# Antibody Fv variants against a helix-turn-helix regulator

A glutamate in a short loop was the most distinctive residue of the binding site, surrounded in the starting complex by the antibody's heavy-chain loops. It belonged to the target, a helix-turn-helix transcriptional regulator from Cystobacterineae, possibly represented here by a single domain. All structures and effects described came from structure prediction rather than measurement, and real binding may differ.

Target sequence: MTARDMEATGRTLLAYLTEVRLARARELLNASDEAVSQVAHRVGYEDAATFTALFRRHHEQTPTAYRESSRGSAG

Starting Fv: VH: EVQLQQSGAELVRPGASVKLSCTASGFSVKDRAMHWVKQRPEQGLEWIGRILAKNGDIRYAPKFQDKATITADTSSNTAYLQLSSLTSEDTAVYYCTRMFIISPDDKEYWGQGTTLTVSS VL: DIQMTQTTSSLSASLGDRVTISCRASQDVRRLLNWYQQKPDGTVKLLIYYASILESGVPSRFSGSGSGTDYSLTISNLEQEDIATYFCQQEFSEILTFGGGTKLEIK

The predicted pose of the binder on its target:
């Protein structure tokens, strides 16, 4: 495996794991008022701060802002 | 092909306001966060803030909360940075950027920068 | 705000050399650290994200490492086109911050 192959593998693995975990996180955020830290743990993050940062990196919003926007103003 | 085209250089007097623009092609500014970054001469980069237009979600660094206003016009596919009450501290190059999100096919794009000179 | 420190502001090296640029965060940034290249003409490009993953199209002579508060960018086999200023940037916080930059010159 070349250095380029290792780089490509790392990128793909990070993106895949993030997408799978964050798809589940979106469902949990939308389904209840469960604390963001609990959502993080349920989708496999030991560190809620890391979850929040990766969620923001992927969705361009914090989990809290996402939950608020996905509910709409009517509610 | 994604591109970010910024407006031309500005020479303005202290106390005025200016509105810098960043027009996107290859994607809609409604759907992705648009960020602004400041670079003073011979200094580092400072993040100003960003807008995610589809959700009305705007964030500013505390230093810029009372200096900058970030907006977007989805019909012209353009993000804007307005700077008020200009001083010599505002002389800088200003960049817009669509920052990378973690996904297999995303990339990060930066505009060419707009030079703002505040001079009496 | 999380302070990012690059203690080396400028660095000179020869073509073909290997150089390492350091970056320290004021707190653990969980490897949510990026490296940017700014060419002399002002062009800014992402090189590395998540401490060590190369952005698409970046030459393999660039590599990143580190964790916690201490990170580094390594450039092997320096080429003329590597004349640039290099910035680290954390995205662990919602408030993004950059290091002061390290200007690389080739003798």

Residues were numbered sequentially along each chain, not by an antibody scheme. That glutamate, target E60, and its neighbour Q61 faced the heavy chain. Target R56 and R57 lay on the preceding helix beside CDR-L3, while target R11, L14 and A15 lay on another helix beside CDR-H3 and CDR-L2. Each step was made on the parent, meaning the best design so far, and was compared with it.

## CDR-L3 and the surroundings of target E60

Step 1 changed E to D at light-chain position 91, in CDR-L3. The glutamate had packed against target R57 and formed a salt bridge with it, while its backbone hydrogen-bonded to target R56. The predicted binding outlook was positive, and the variant became the parent. The aspartate made the same contacts, so these did not explain the gain. Its shorter side chain may have held the charge against the arginine with less flexibility.

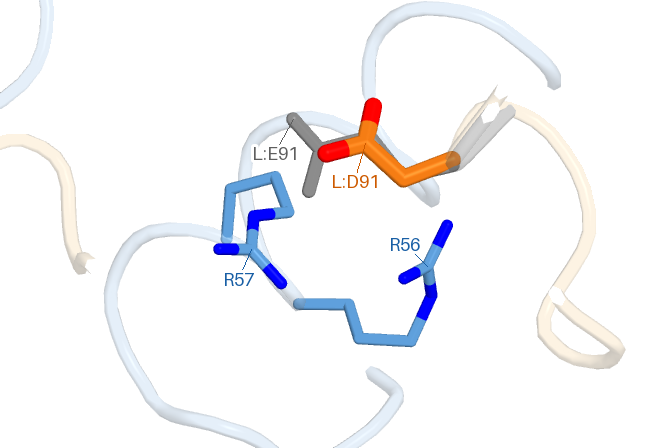
Light-chain E to D at position 91 beside target R56 and R57, with the old side chain in gray, the new one in orange and target residues in blue. Each close-up shows one of several predicted models, with close polar atoms joined by dashes; only those that persist from model to model count as bonds in the text.

Step 2 changed A to S at heavy-chain position 33 and S to R at heavy-chain position 103. The alanine, in CDR-H1, had met target E60 through packing and a backbone hydrogen bond, and the backbone of the CDR-H3 serine had bonded to target R11. When this pair was evaluated, the result was a far looser predicted binder than the parent, and it was discarded. Heavy-chain S33 traded packing for another hydrogen bond to target E60, and heavy-chain R103 lay against target H58. Heavy-chain R32, R50 and L52 each lost a contact with target E60 or Q61, suggesting that the new interactions came at the expense of the fit around that loop.

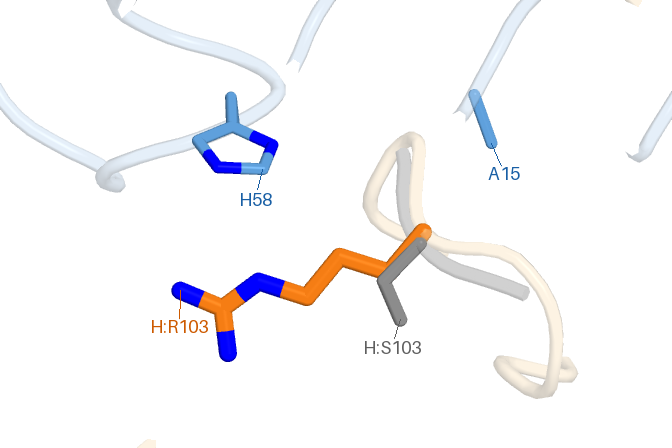
Heavy-chain S to R at position 103, with target A15 and H58.

Step 3 combined R to K at heavy-chain position 32 with F to I at light-chain position 92. The arginine had rested against target E60 in a salt bridge. The phenylalanine had covered target A49 and A53, with its backbone bonded to target R56. Given these mutations, the variant was expected to fall far short of the parent in binding, and it was not kept. It could not be placed reliably on the target, so its contacts were unknown. Although charge and hydrophobicity were preserved, the flat guanidinium group, the aromatic ring or both may have been needed.

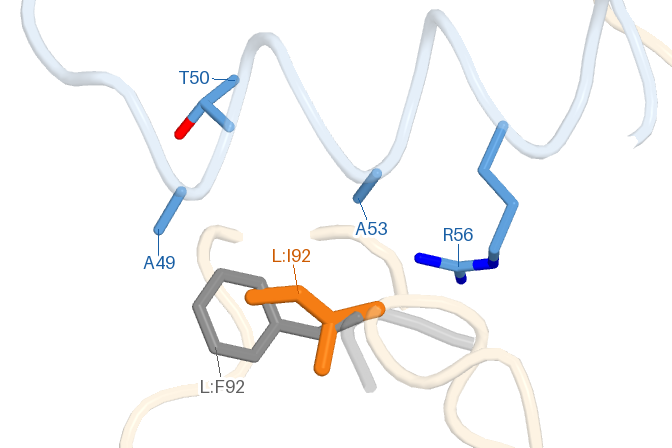
Light-chain F to I at position 92, with target A49, T50, A53 and R56.

## CDR-L2 and CDR-H3

Step 4 changed S to N at light-chain position 52, a CDR-L2 site with no consistent target contact. The modelled outcome was a complex of about unchanged stability, and the parent was retained. The asparagine also stayed clear of the target, which probably made this exchange of small polar residues unimportant.

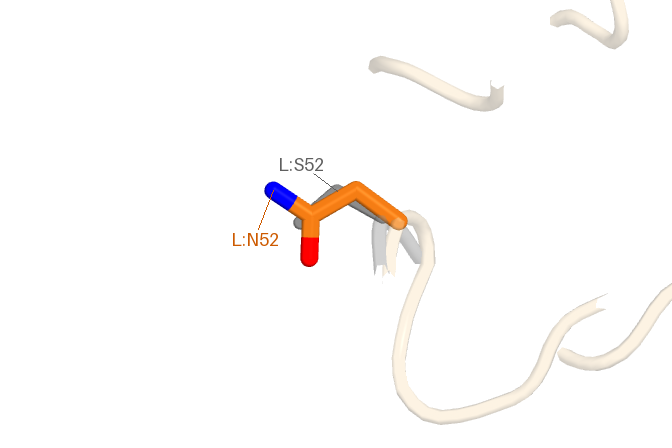
Light-chain S to N at position 52, with no target residue near enough to draw.

Step 5 changed I to L at heavy-chain position 102 and S to F at heavy-chain position 103. The isoleucine had packed against target L14, A15 and R57 and made backbone hydrogen bonds to target R57 and H58. The serine had offered its backbone to target R11. Here the mutations raised predicted binding, and both were carried forward.

Heavy-chain F103 now covered target L14, A15 and T18 and bonded through its backbone to target H58. Heavy-chain L102 gave up the contacts with target L14 and A15 but kept the others. Elsewhere, light-chain R30 gained a hydrogen bond to target T50, while heavy-chain L52, I101 and P104 lost some packing. The ring plausibly buried this largely nonpolar helix surface better than the isoleucine had, although the step did not separate the two mutations.

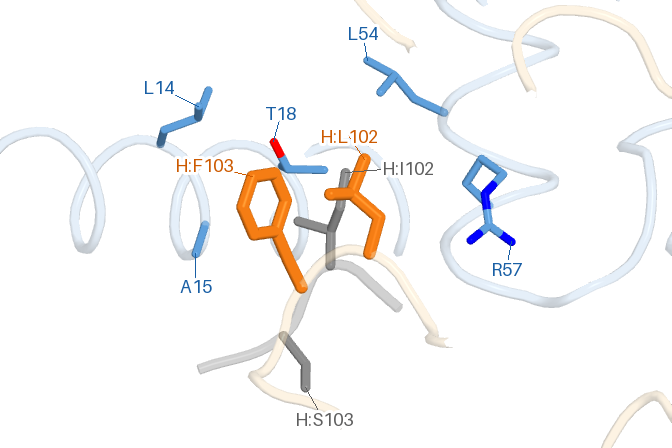
Heavy-chain I to L at position 102 and S to F at position 103, with target L14, A15, T18, L54 and R57.

## Charged positions in both chains

Step 6 introduced R to W at light-chain position 30 and S to W at light-chain position 93. The CDR-L1 arginine had formed a salt bridge with target D47 and a hydrogen bond with target T50, and the serine backbone had bonded to target R56. The computed outlook for binding was strongly negative, so the parent stood. Both tryptophans only grazed those partners, and heavy-chain L102 replaced F103 on target L14, A15 and T18. The lost charge pair, the added bulk or both may have unsettled the wider interface.

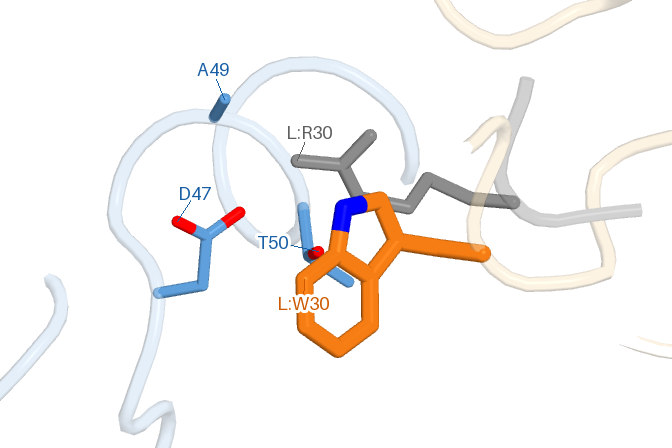
Light-chain R to W at position 30, with target D47, A49 and T50.

Step 7 changed R to T at heavy-chain position 32 and I to Y at heavy-chain position 101. The arginine had paired with target E60, and the isoleucine had lain against target H58 and E60. Evaluation of this combination predicted a much looser binder than the parent, and it was dropped. No dependable bound arrangement emerged. Threonine could not supply the salt bridge, and tyrosine may have crowded the same glutamate.

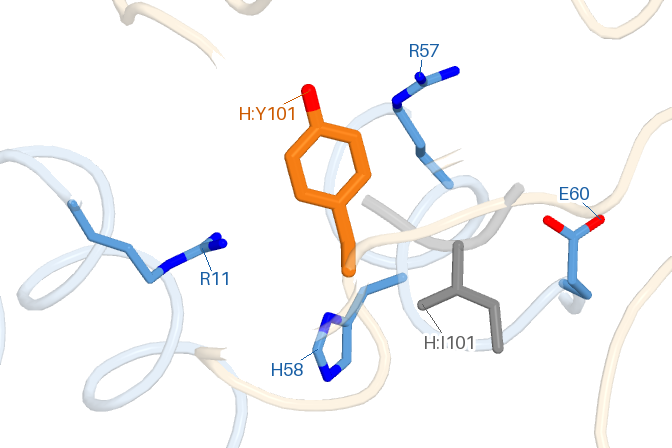
Heavy-chain I to Y at position 101, with target R11, R57, H58 and E60.

Step 8 changed K to Q at heavy-chain position 107, which lay in CDR-H3 but had no persistent contact with the target. Given this mutation, the variant was expected to roughly equal the parent in binding, and it was not adopted. The glutamine found no partner either, so the charge at this position probably mattered little.

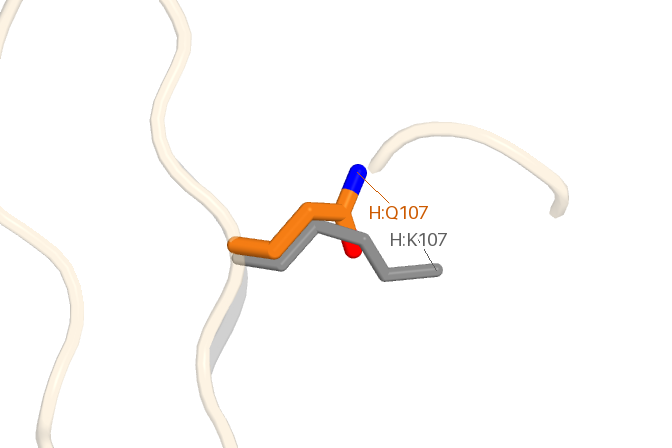
Heavy-chain K to Q at position 107, with no target residue within drawing range.

Step 9 paired R to I at light-chain position 30 with D to P at light-chain position 91. The arginine had engaged target D47 and T50, and the aspartate had engaged target R56 and R57. The predicted outcome was a greatly destabilized complex, and neither mutation was kept. The binding geometry was too uncertain for contacts to be assigned. Neither replacement could form a salt bridge, and proline may also have distorted the CDR-L3 backbone.

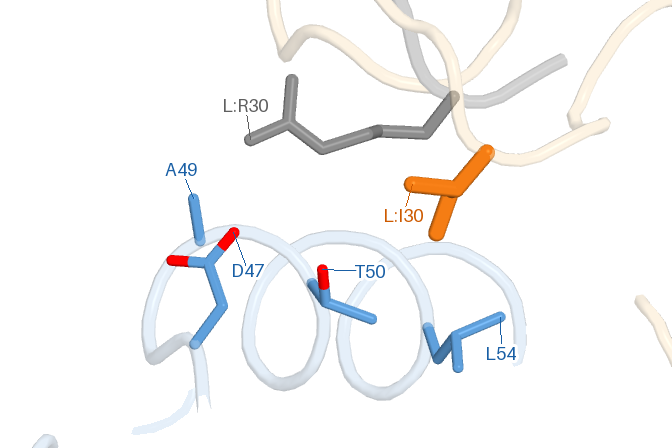
Light-chain R to I at position 30, with target D47, A49, T50 and L54.

## CDR-H1, CDR-H2 and the target loop

Step 10 changed L to I at heavy-chain position 52 and E to A at light-chain position 94. These residues had packed against target Q61 and R56, respectively. Here the mutations sharply lowered modelled binding and were set aside. The alanine still touched target R56, but the isoleucine only brushed target E60, and the Fv shifted on the target. Heavy-chain R32, R50 and N55 lost contacts with target E60 or Q61, while heavy-chain I101 and P104 gained packing. Branching nearer the backbone may have suited position 52 poorly, though removal of the light-chain charge could also have contributed.

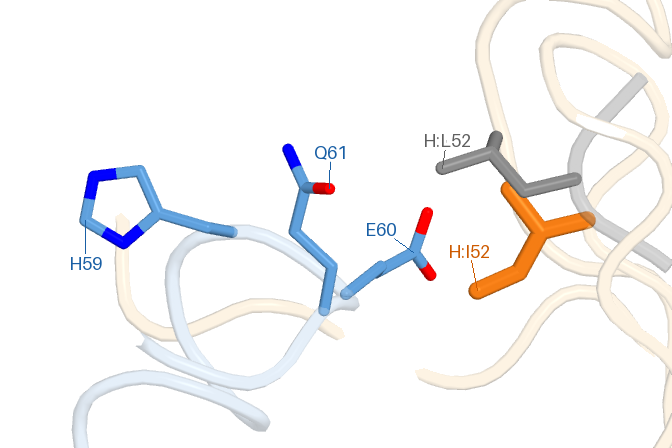
Heavy-chain L to I at position 52, with target H59, E60 and Q61.

Step 11 changed D to N at heavy-chain position 31 and K to R at heavy-chain position 54. The aspartate had made marginal contact with target E60, and the lysine had no regular partner. The predicted binding outlook was negative, and the parent remained. The new residues were just as peripheral, yet heavy-chain F103 left target L14, A15 and T18. Heavy-chain P104 reached target A15, and heavy-chain D106 and light-chain Y49 gained hydrogen bonds to target R11. The lost aromatic packing may have caused the decline, but contacts at the mutated sites did not explain it.

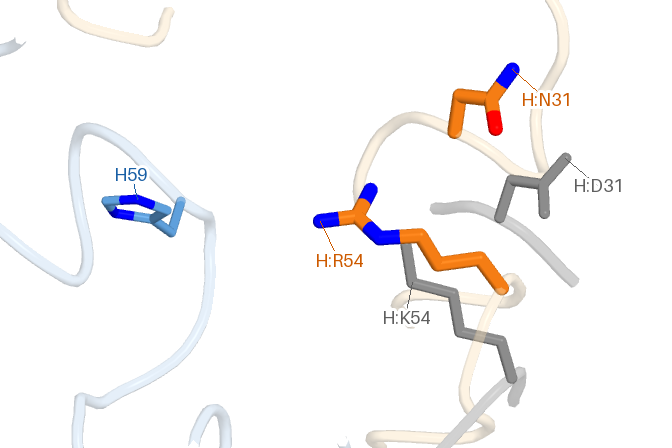
Heavy-chain D to N at position 31 and K to R at position 54, with target H59.

Step 12 combined R to T at heavy-chain position 32 with N to E at heavy-chain position 55. The arginine had formed the salt bridge to target E60, and the asparagine had hydrogen-bonded to target Q61 while touching both it and target S69. The evaluated variant was predicted to bind far more loosely than the parent and was rejected. No trustworthy placement was obtained. Removing a positive charge and adding a negative one probably made the heavy chain a poorer match for the acidic loop.

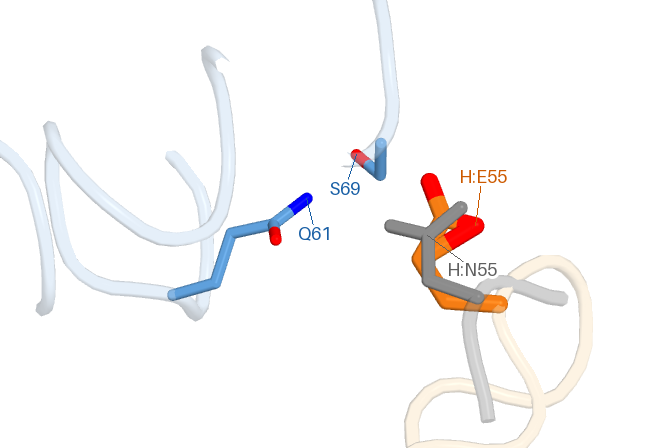
Heavy-chain N to E at position 55, with target Q61 and S69.

Step 13 changed only L to R at heavy-chain position 52, where the leucine had rested on target Q61. Given that mutation, the variant was expected to fall far below the parent in binding, and the leucine was retained. The arginine packed against target E60 and bonded to its backbone, and CDR-H3 gained some packing. However, heavy-chain R50 lost its own bond to that backbone, heavy-chain R32 lost its packing there, and heavy-chain N55 lost its bond to target Q61. The same losses had occurred in step 10, suggesting that the shape of leucine let its neighbours reach the loop.

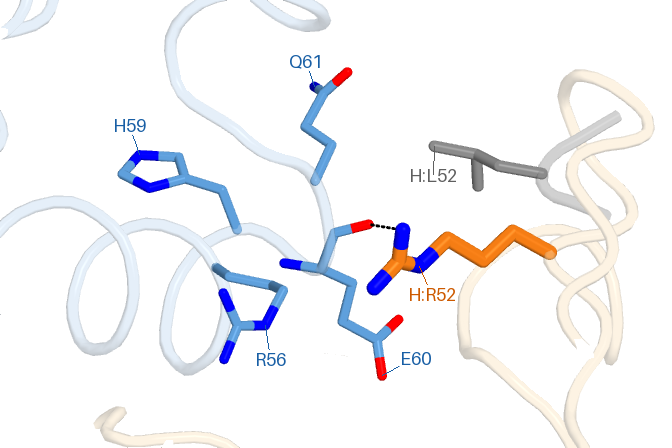
Heavy-chain L to R at position 52, with target R56, H59, E60 and Q61.

## The target helices and their flanking contacts

Step 14 changed S to N at light-chain position 52 and I to F at light-chain position 53. In the parent, the serine had no stable contact and the isoleucine only skimmed target R11. The computed outcome was a more stable complex, and the variant became the parent. Light-chain F53 packed against target E7, R11 and L14, light-chain N52 just reached target E7, and heavy-chain L52 regained packing with target E60. Because the asparagine alone had been neutral on an earlier parent, the ring was the likelier contributor, probably by covering the leucine and the aliphatic parts of the charged side chains.

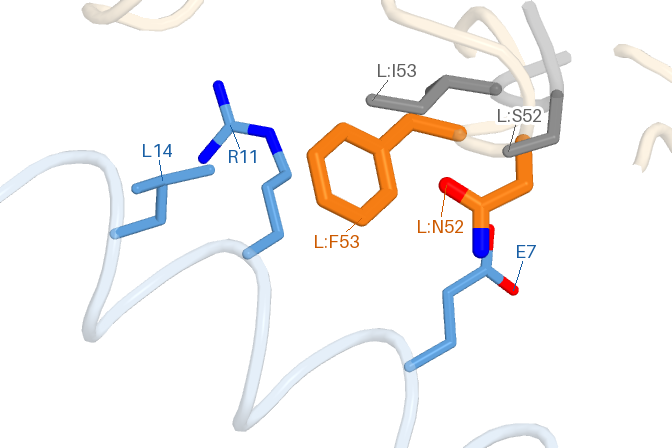
Light-chain I to F at position 53 and S to N at position 52, with target E7, R11 and L14.

Step 15 changed F to S at heavy-chain position 103, restoring the starting residue. The phenylalanine had covered target L14, A15 and T18, with a backbone bond to target H58. Here the mutation greatly lowered predicted binding, so the phenylalanine stayed. The serine made only glancing contact with target H58, and light-chain F53 lost its packing with target E7. This single mutation isolated the value of the ring in this parent, which most likely lay in burying the nonpolar patch.

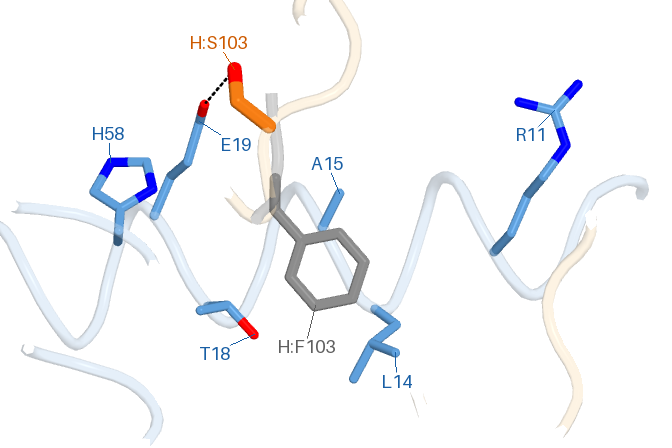
Heavy-chain F to S at position 103, with target R11, L14, A15, T18, E19 and H58.

Step 16 changed N to K at heavy-chain position 55 and D to Y at light-chain position 91. The asparagine had contacted target Q61 and S69, and the aspartate had held target R57 in a salt bridge and target R56 by a backbone bond. The modelled outlook for binding was strongly negative, and the parent was kept. The prediction did not settle on a reliable complex. Lysine may have been too long for the glutamine contact, and tyrosine put a bulky neutral ring in place of a charge, but their effects could not be separated.

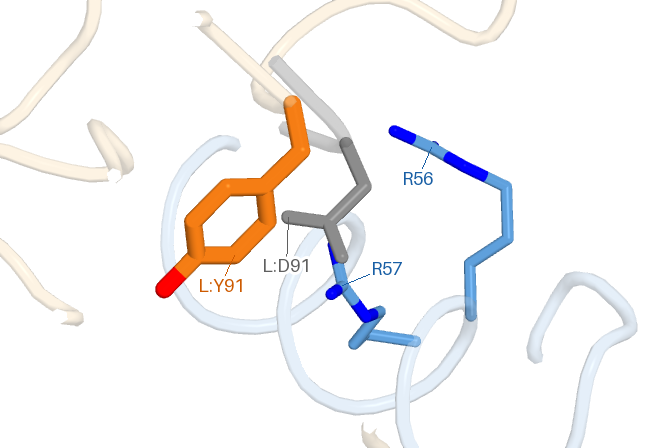
Light-chain D to Y at position 91, with target R56 and R57.

## The whole interface

The best design was the variant from step 14, which had a confidently modelled interface and was predicted to bind far better than the starting Fv. Its heavy chain carried I to L at position 102 and S to F at position 103. Its light chain carried S to N at position 52, I to F at position 53 and E to D at position 91.

Final Fv: VH: EVQLQQSGAELVRPGASVKLSCTASGFSVKDRAMHWVKQRPEQGLEWIGRILAKNGDIRYAPKFQDKATITADTSSNTAYLQLSSLTSEDTAVYYCTRMFILFPDDKEYWGQGTTLTVSS VL: DIQMTQTTSSLSASLGDRVTISCRASQDVRRLLNWYQQKPDGTVKLLIYYANFLESGVPSRFSGSGSGTDYSLTISNLEQEDIATYFCQQDFSEILTFGGGTKLEIK

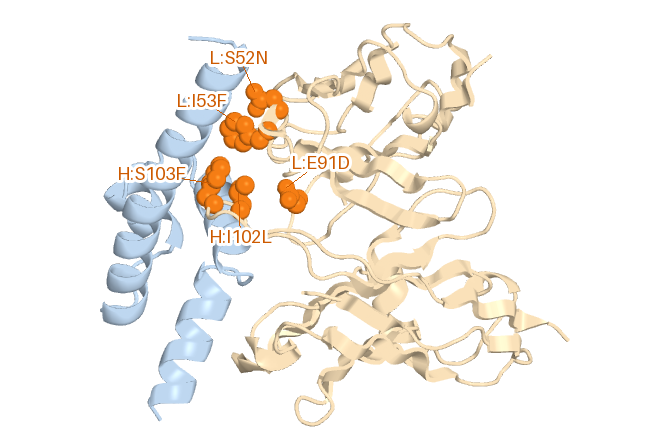
The final complex, with the target in pale blue, the binder in pale orange and side chains that differ from the start as orange spheres.

The predictions favored aromatic cover on the target helix running through E7 to T18, supplied by phenylalanines at heavy-chain position 103 and light-chain position 53. They also favored complementary charges: a short acid at light-chain position 91 for target R57 and, on evidence from paired mutations only, arginines at heavy-chain position 32 for target E60 and light-chain position 30 for target D47. Beside target Q61, they preferred leucine at heavy-chain position 52, and the best design retained asparagine at heavy-chain position 55.

The predictions argued against serine at heavy-chain position 103 alongside leucine at 102, against combinations that removed those salt bridges, and against disturbing the contacts around target E60 and Q61, even when a new hydrogen bond was gained. Single polar substitutions away from the target offered no expected benefit.